Scientist: The target is the sulfurtransferase complex subunit TusB from a Candidatus Bathyarchaeota archaeon: MLIILSKSPFVGDYASIFDMALRAVQKGEKVGVLHIHDSCTALTSDEYSKKLVDAGLNVYALKADCEARGLLKKIKKEVKIVDYQDWVKLVMDEYDRIVSWT

The starting nanobody, numbered sequentially along its chain, is: QVQLQESGGGLVQTGGSLRLSCKASGRDVSRLIVAWSRQAPGKQREFVASIMLSIGSTYYSGSVKGRFTVSRDNAKETVYLQMNDLKPEDSAVYYCAAFYDDGSSSSGEDLRYWGRGTQVTVSS

The two are predicted to dock like this:
């Protein structure tokens, strides 16, 4: 399952998103979270980024959205920075289902 | 609400060429990323090629790079897949798929819109 997250997870829906992701991981599903738009700002937090990685999630950020917000050097090293070509491959080839959380 | 309709599939000999078309209709079509995927019997669906309609950027899988070309005609709201030097392993149902480049979705369960598919058969 690939979750496309566009709004900051600190705006109240984080617990539901994380619970859904954990349940999928516990069932043996490959799970990733792709951060686009304003959600990229959460990836400057060690606590947030580490929590996702420690849960066994693949953590991605769209390069263009990070650059537009001046975040690229502030994002934690565990986050996989992806360009538009990489995100097409994630959506079309690497995950079985794609959920938008906007 | 995006609707995708593929056409141009058929039977072709090894080394031959074929052009597929995908007509996209609906809301904000210029904001779509359009992708071609294929599925052979008993195999997983695999990515073939894509084009971002807003800027024309293209991407190809390693198995088709140099043989296939994806292109667009924005006035006709159509994406093309030109397939050259076809091989028997290219035989599959080819699907047009699309999703918005801002990650928005109207489906609620999956980001992607899918066409019905078109059969390509490459004979030896």

Colleague: All structures and effects here are computed, not measured by experiment.

Scientist: Would Phe99Leu + Arg112Gly hurt how this binder sticks to the target?

Colleague: Yes, it's predicted to hurt badly, so the starting design remains the incumbent. In its CDR3, Phe99 rests against target Trp87, Val88, Val91 and Met92, while Arg112 lies against Val91, Met92 and Ile98 and hydrogen-bonds to the backbone of Val91 and Asp96. The mutant can't be placed reliably on the target. Shrinking both side chains probably removes too much support, though their shares can't be separated.

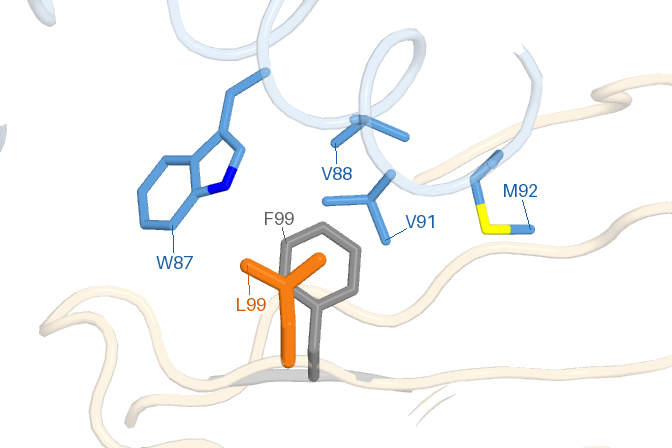
Phe99Leu beside target Trp87, Val88, Val91 and Met92, with the old side chain gray, the new one orange and target residues blue. Each close-up shows one of several predicted models, with close polar atoms joined by dashes; the discussion ignores those that don't recur across predictions.

Scientist: Would you expect Ser105Asp + Leu111Ser to loosen the binder's hold?

Colleague: No, the predicted hold is about the same, and the incumbent stays. Binder Ser111 gives up leucine's contact with target Val91, but keeps the backbone-to-backbone hydrogen bond with Ile98 and adds a bond to Ser100, which may compensate. Position 105 only grazes the target either way.

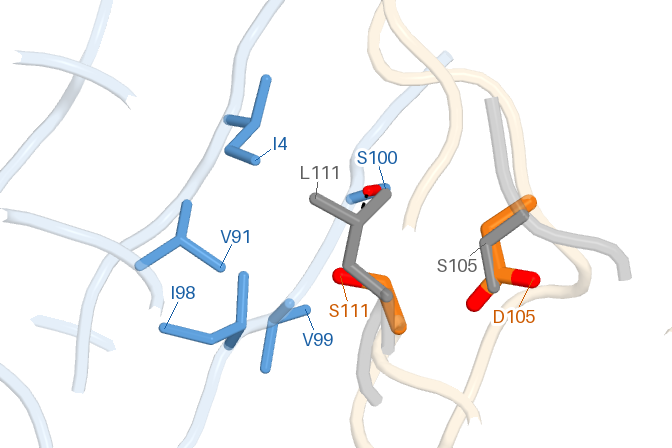
Leu111Ser + Ser105Asp, with target Val91, Ile98, Val99 and Ser100.

Scientist: Tell me whether Asp101Tyr + Glu109Met gains or loses affinity.

Colleague: Neither; predicted affinity hardly moves, so it isn't adopted. Binder position 101 just brushes target Trp87 before and after, and 109 stays on the fringe of Ile98 and Val99. Greasier side chains presumably earn little where so little gets buried.

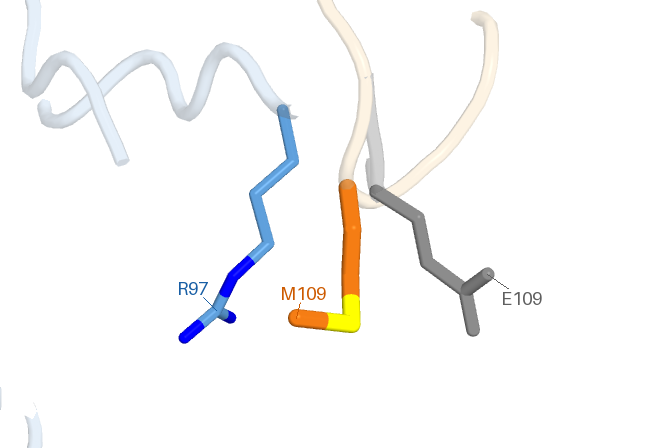
Glu109Met, with target Arg97.

Scientist: Tyr59Trp + Asp101Met: keep or toss, binding-wise?

Colleague: Either, since modelled binding is essentially unaffected; the incumbent stands. In CDR2, Tyr59 leans on target Gln85, and the larger tryptophan also reaches Tyr84, without evident benefit. Binder Met101, like the tyrosine before it, only skims target Trp87.

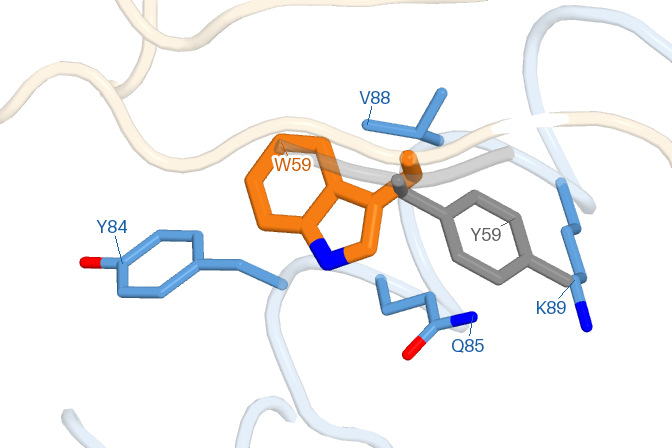
Tyr59Trp, with target Tyr84, Gln85, Val88 and Lys89.

Scientist: Does Gly103Glu + Asp110Glu hold on to the target more tightly?

Colleague: Seemingly not; its predicted grip loosens, and it's dropped. Binder Gly103 makes a backbone hydrogen bond to target Ser100, whereas Glu103 merely presses against that residue. Binder Glu110 engages more than the aspartate did, contacting target Arg97 and Ile98 and bonding to Ile98's backbone. I suspect the cost lies at 103, where the loop may need glycine's small size and flexibility.

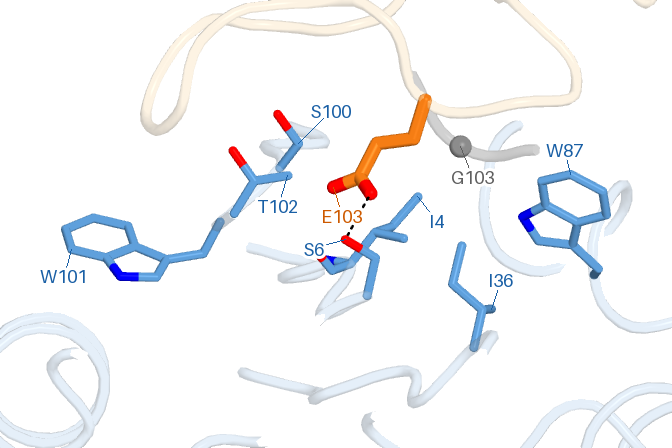
Gly103Glu, with target Ile36, Trp87, Ser100 and Thr102.

Scientist: If the binder carried Asp101Glu + Ser105Gly + Asp110Glu, would its binding get stronger?

Colleague: Yes, it's predicted to get stronger, and this becomes the incumbent. Binder Glu110 again lies against target Ile98 and bonds to its backbone, while 101 and 105 remain peripheral. Binder Ser107 now hydrogen-bonds to target Thr102, and Gly108 pairs backbones with Ser100. Glycine at 105 may let CDR3 settle along the target's strand, but the credit belongs to the set. Glu110's presence here also strengthens my suspicion of Gly103Glu.

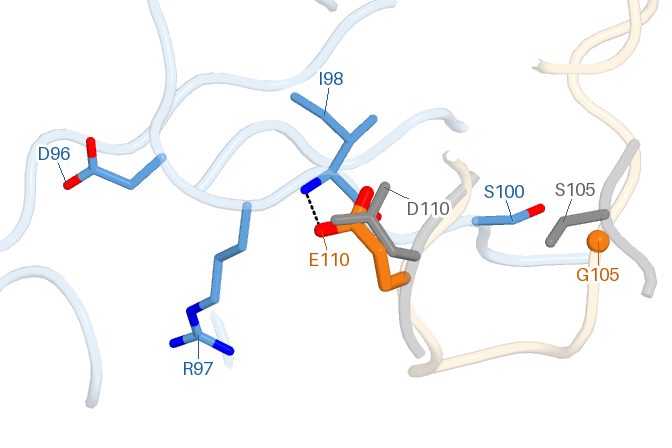
Asp110Glu + Ser105Gly, with target Asp96, Arg97, Ile98 and Ser100.

Scientist: Would Ser104Thr + Gly105Pro + Leu111Pro hurt binding?

Colleague: Yes, it's predicted to hurt, so it isn't kept. Proline has no backbone NH, which probably explains why binder Pro111 still touches target Ile98 but no longer pairs backbones with it. Binder Glu110 also loses its bond to Ile98, and Asp102 its backbone bond to target His37. Pro105 gains a backbone bond to target Ser100, apparently too little, and Thr104 stays marginal.

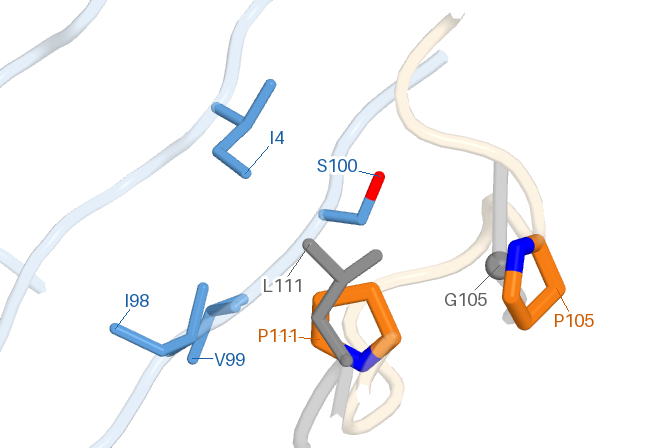
Leu111Pro + Gly105Pro, with target Ile98, Val99 and Ser100.

Scientist: Would you expect Phe99Ile + Gly108Asn to loosen the hold?

Colleague: Yes, it loosens in the prediction, and the incumbent stays. Binder Ile99 still meets target Trp87, Val91 and Met92, but misses Val88. Asn108 preserves the backbone pairing with target Ser100, although binder Gly103 loses its bond there. A smaller, branched side chain at 99 probably covers this hydrophobic helix face less well than a ring.

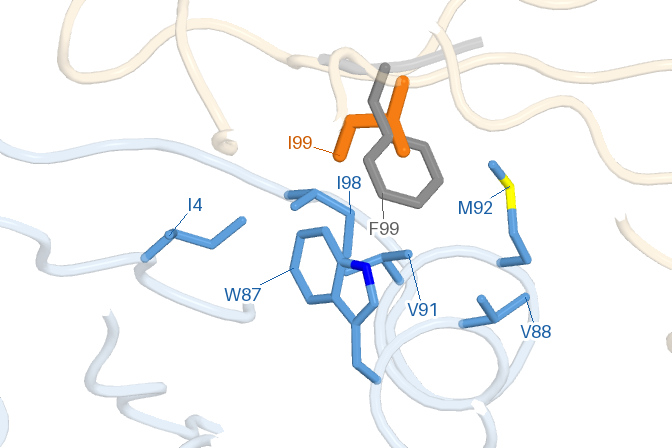
Phe99Ile, with target Trp87, Val88, Val91 and Met92.

Scientist: Does Ser106Pro + Ser107Pro gain or lose affinity?

Colleague: Neither; computed affinity is about level, so nothing is carried forward. Binder position 106 only grazes target Ser100 either way. Pro107 gives up serine's hydrogen bonds to target Thr102, and binder Asp102 loses its bond to His37. Those bonds may be dispensable, or a stiffer loop may offset them.

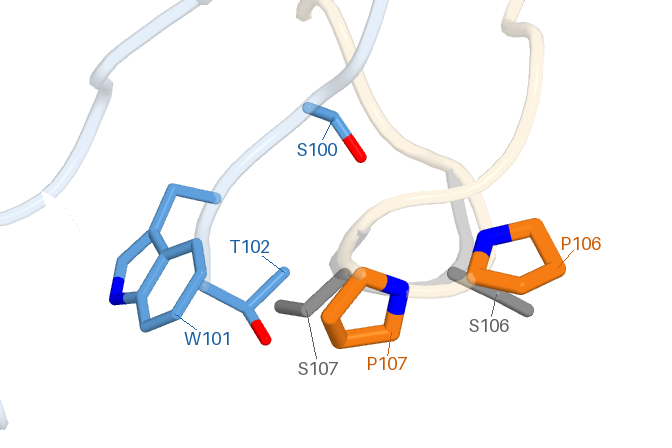
Ser107Pro + Ser106Pro, with target Ser100, Trp101 and Thr102.

Scientist: Ser50Asp + Asp102Tyr: keep or toss?

Colleague: Toss; predicted binding worsens sharply. In CDR2, Ser50 is just within reach of target Val88, and aspartate pushes a charge right against that hydrophobic side chain. Binder Tyr102 lacks the backbone bond to target His37, only brushing it and Ile36. Burying a carboxylate without a partner is usually costly, so I suspect Asp50.

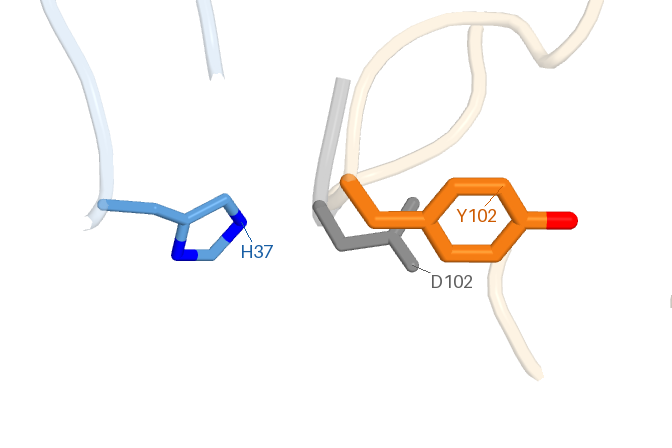
Asp102Tyr, with target His37.

Scientist: Does Ser50Asp + Asp102Thr hold on more tightly than the incumbent?

Colleague: Seemingly not; its modelled grip is also far looser, and it's discarded. Binder Asp50 again presses on target Val88, and Thr102 makes no bond to His37. Very different residues at 102 fare alike, and the double proline mutant lost that bond harmlessly. That points toward Asp50, though both mutants also remove Asp102.

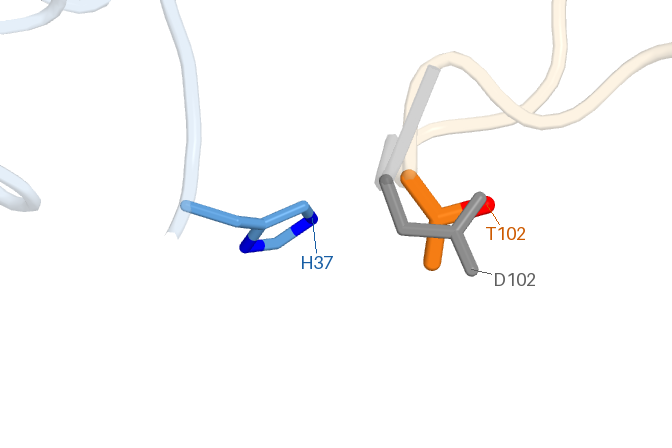
Asp102Thr, with target His37.

Scientist: If the binder carried Met52Arg + Phe99Trp, would binding get stronger?

Colleague: Yes, the prediction is stronger binding, making this the new incumbent. Binder Trp99 meets the same target residues as phenylalanine, Trp87, Val88, Val91 and Met92, and its broader ring plausibly covers them more fully. In CDR2, Arg52 replaces methionine against target Tyr84, and arginine generally suits an aromatic neighbor. Binder Ser50 now contacts Val88, while Ile33 lets go of it. Either mutation could supply the gain.

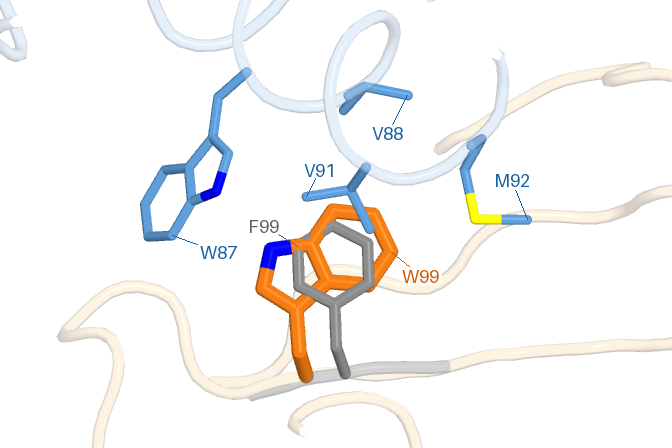
Phe99Trp, with target Trp87, Val88, Val91 and Met92.

Scientist: Would Trp99Asp + Ser106Tyr hurt how it sticks?

Colleague: Yes, it's predicted to hurt severely, and it's rejected. No dependable bound arrangement emerges. Binder Ser106 hardly met target Ser100, whereas Trp99 covered the hydrophobic patch from target Trp87 to Met92. Replacing that ring with a small, charged side chain is the likelier cause.

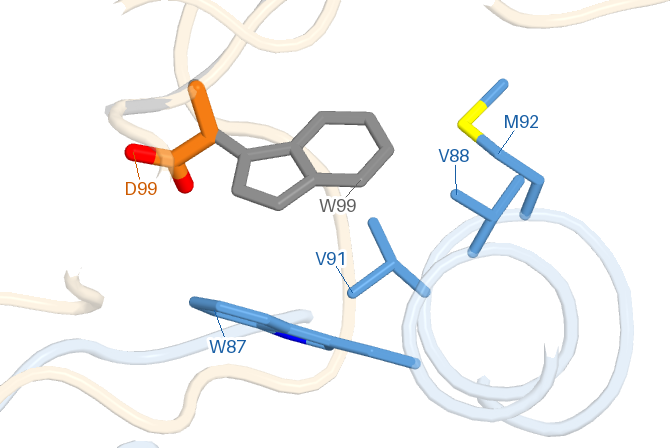
Trp99Asp laid onto the earlier design's pose, with target Trp87, Val88, Val91 and Met92.

Scientist: Would you expect Asp102Pro + Gly103Arg + Gly105Lys to loosen the hold?

Colleague: Yes, the computed hold loosens greatly, so the incumbent stays. Binder Pro102 trades the bond to target His37 for contact with Trp87. Gly103 sat close to target Ile4, Ile36, Trp87, Ser100 and Thr102, but arginine only grazes Ser6, as though it can't fit there. Lys105 keeps its backbone bond to target Thr102, yet binder Glu109 stops pairing with Ser100. Together the changes seem to unseat the loop.

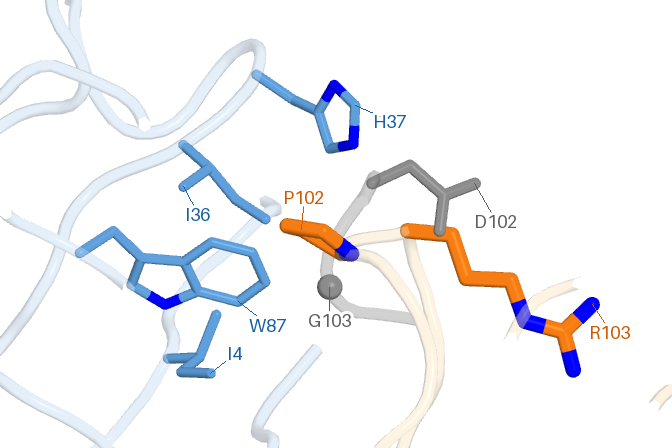
Asp102Pro + Gly103Arg, with target Ile4, Ile36, His37 and Trp87.

Scientist: Tell me whether Ser104Met + Gly105Val gains or loses affinity.

Colleague: It loses predicted affinity and isn't adopted. Binder Ser104 brushed target Thr102, while methionine finds no lasting contact. Val105 lies against target Ser100 but forfeits glycine's backbone bond to Thr102. A branched residue may restrict the bend the loop takes here.

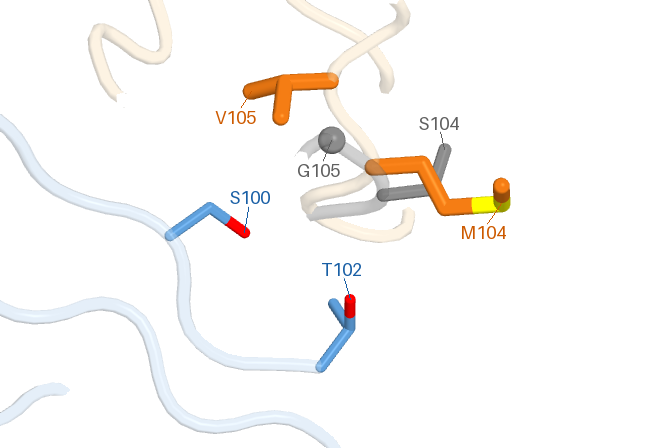
Gly105Val + Ser104Met, with target Ser100 and Thr102.

Scientist: Ser107Asp + Glu109Lys: keep or toss?

Colleague: Either; predicted binding is much the same, so the incumbent remains. Binder Asp107 gives up serine's contacts with target Trp101 and Thr102 and pairs backbones with Ser100, just as position 109 stops doing so. The loop appears to exchange one set of bonds for a comparable one, despite the charge reversal.

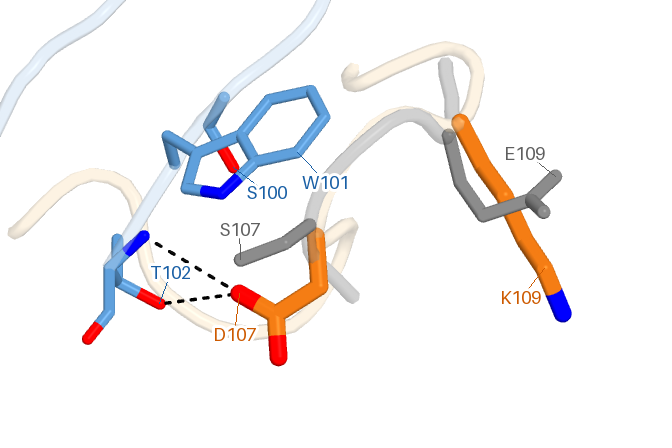
Ser107Asp + Glu109Lys, with target Ser100, Trp101 and Thr102.

Scientist: Does Ala35Leu + Arg52Trp hold on more tightly?

Colleague: Seemingly not; its predicted grip loosens a great deal, and it's dropped. In CDR1, Leu35 touches target Met92 as alanine did, and binder Trp52 reaches target Trp87 as well as Tyr84. But framework Phe47 loses target Met92, and binder Tyr59 loses Lys89. Extra bulk may crowd an already snug interface, though I can't say which mutation matters more.

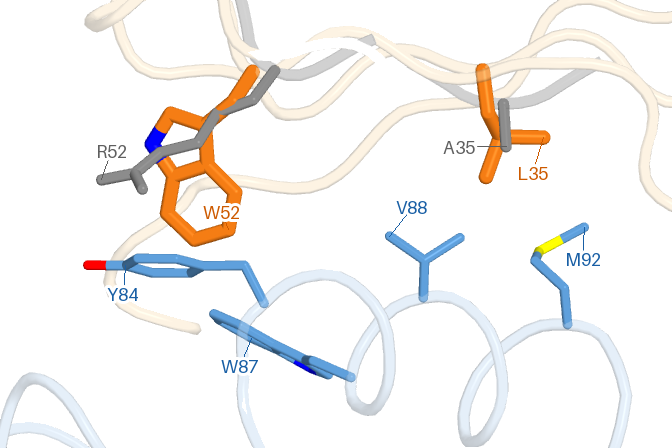
Arg52Trp + Ala35Leu, with target Tyr84, Trp87, Val88 and Met92.

Scientist: If the binder carried Ser104Arg + Leu111Val, would binding get stronger?

Colleague: Yes, it's expected to get stronger, and this takes over as the incumbent. Binder Val111 keeps the backbone pairing with target Ile98, and its contacts extend to Val99 and Ser100. Valine favors extended backbones, which may suit lying alongside a strand. Arg104 only skims target Ser100, so contacts reveal little about its share. Binder Asp102 loses its bond to target His37.

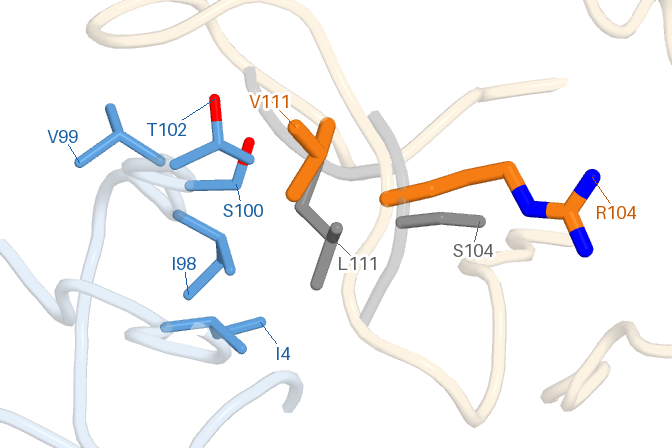
Leu111Val + Ser104Arg, with target Ile98, Val99, Ser100 and Thr102.

Scientist: Which design comes out best overall?

Colleague: That one, which carries Met52Arg + Phe99Trp + Asp101Glu + Ser104Arg + Ser105Gly + Asp110Glu + Leu111Val. It's predicted to bind far better than the start, with a confidently modelled interface: QVQLQESGGGLVQTGGSLRLSCKASGRDVSRLIVAWSRQAPGKQREFVASIRLSIGSTYYSGSVKGRFTVSRDNAKETVYLQMNDLKPEDSAVYYCAAWYEDGRGSSGEEVRYWGRGTQVTVSS

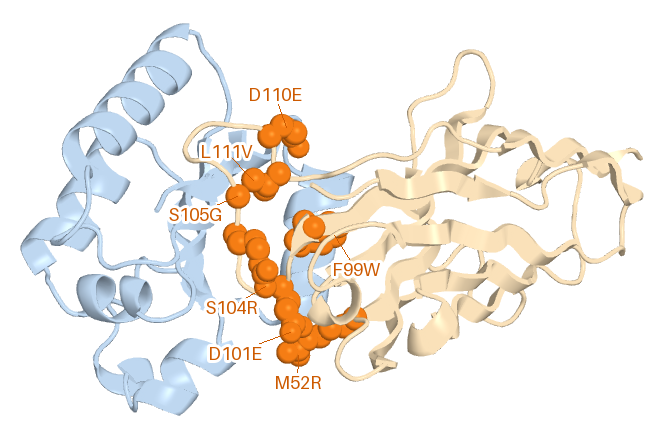
The whole final complex, with the target pale blue, the binder pale orange and side chains that differ from the start as orange spheres.

Scientist: So what does this target want from a binder?

Colleague: The predictions favor covering two surfaces, though combined mutations make individual roles inferences. One is the target's helix face of Trp87, Val88, Val91 and Met92. It suits a large aromatic at binder position 99, with tryptophan in the best design, surrounded by Ile33, Phe47, Trp114 and the small Ala35, Ser50 and Ala97. At the edge, binder Arg52 and Tyr59 offer both packing and hydrogen bonds, to target Tyr84 and Lys89 respectively.

The other is the target's strand from Arg97 to Trp101, which favors backbone pairing from binder positions 108 and 111. Valine fits at 111, flanked by Glu110 bonding to target Ile98 and Arg112 bonding to the backbone of target Val91 and Asp96. Glycines at binder 103 and 105 appear to help the loop fit, while 101, 106, 107 and 109 tolerate variety.

The predictions disfavor smaller or charged residues at binder 99, aspartate at 50, proline at 111, long side chains at 103, stripping Arg112 along with the ring at 99, and enlarging 35 and 52 together.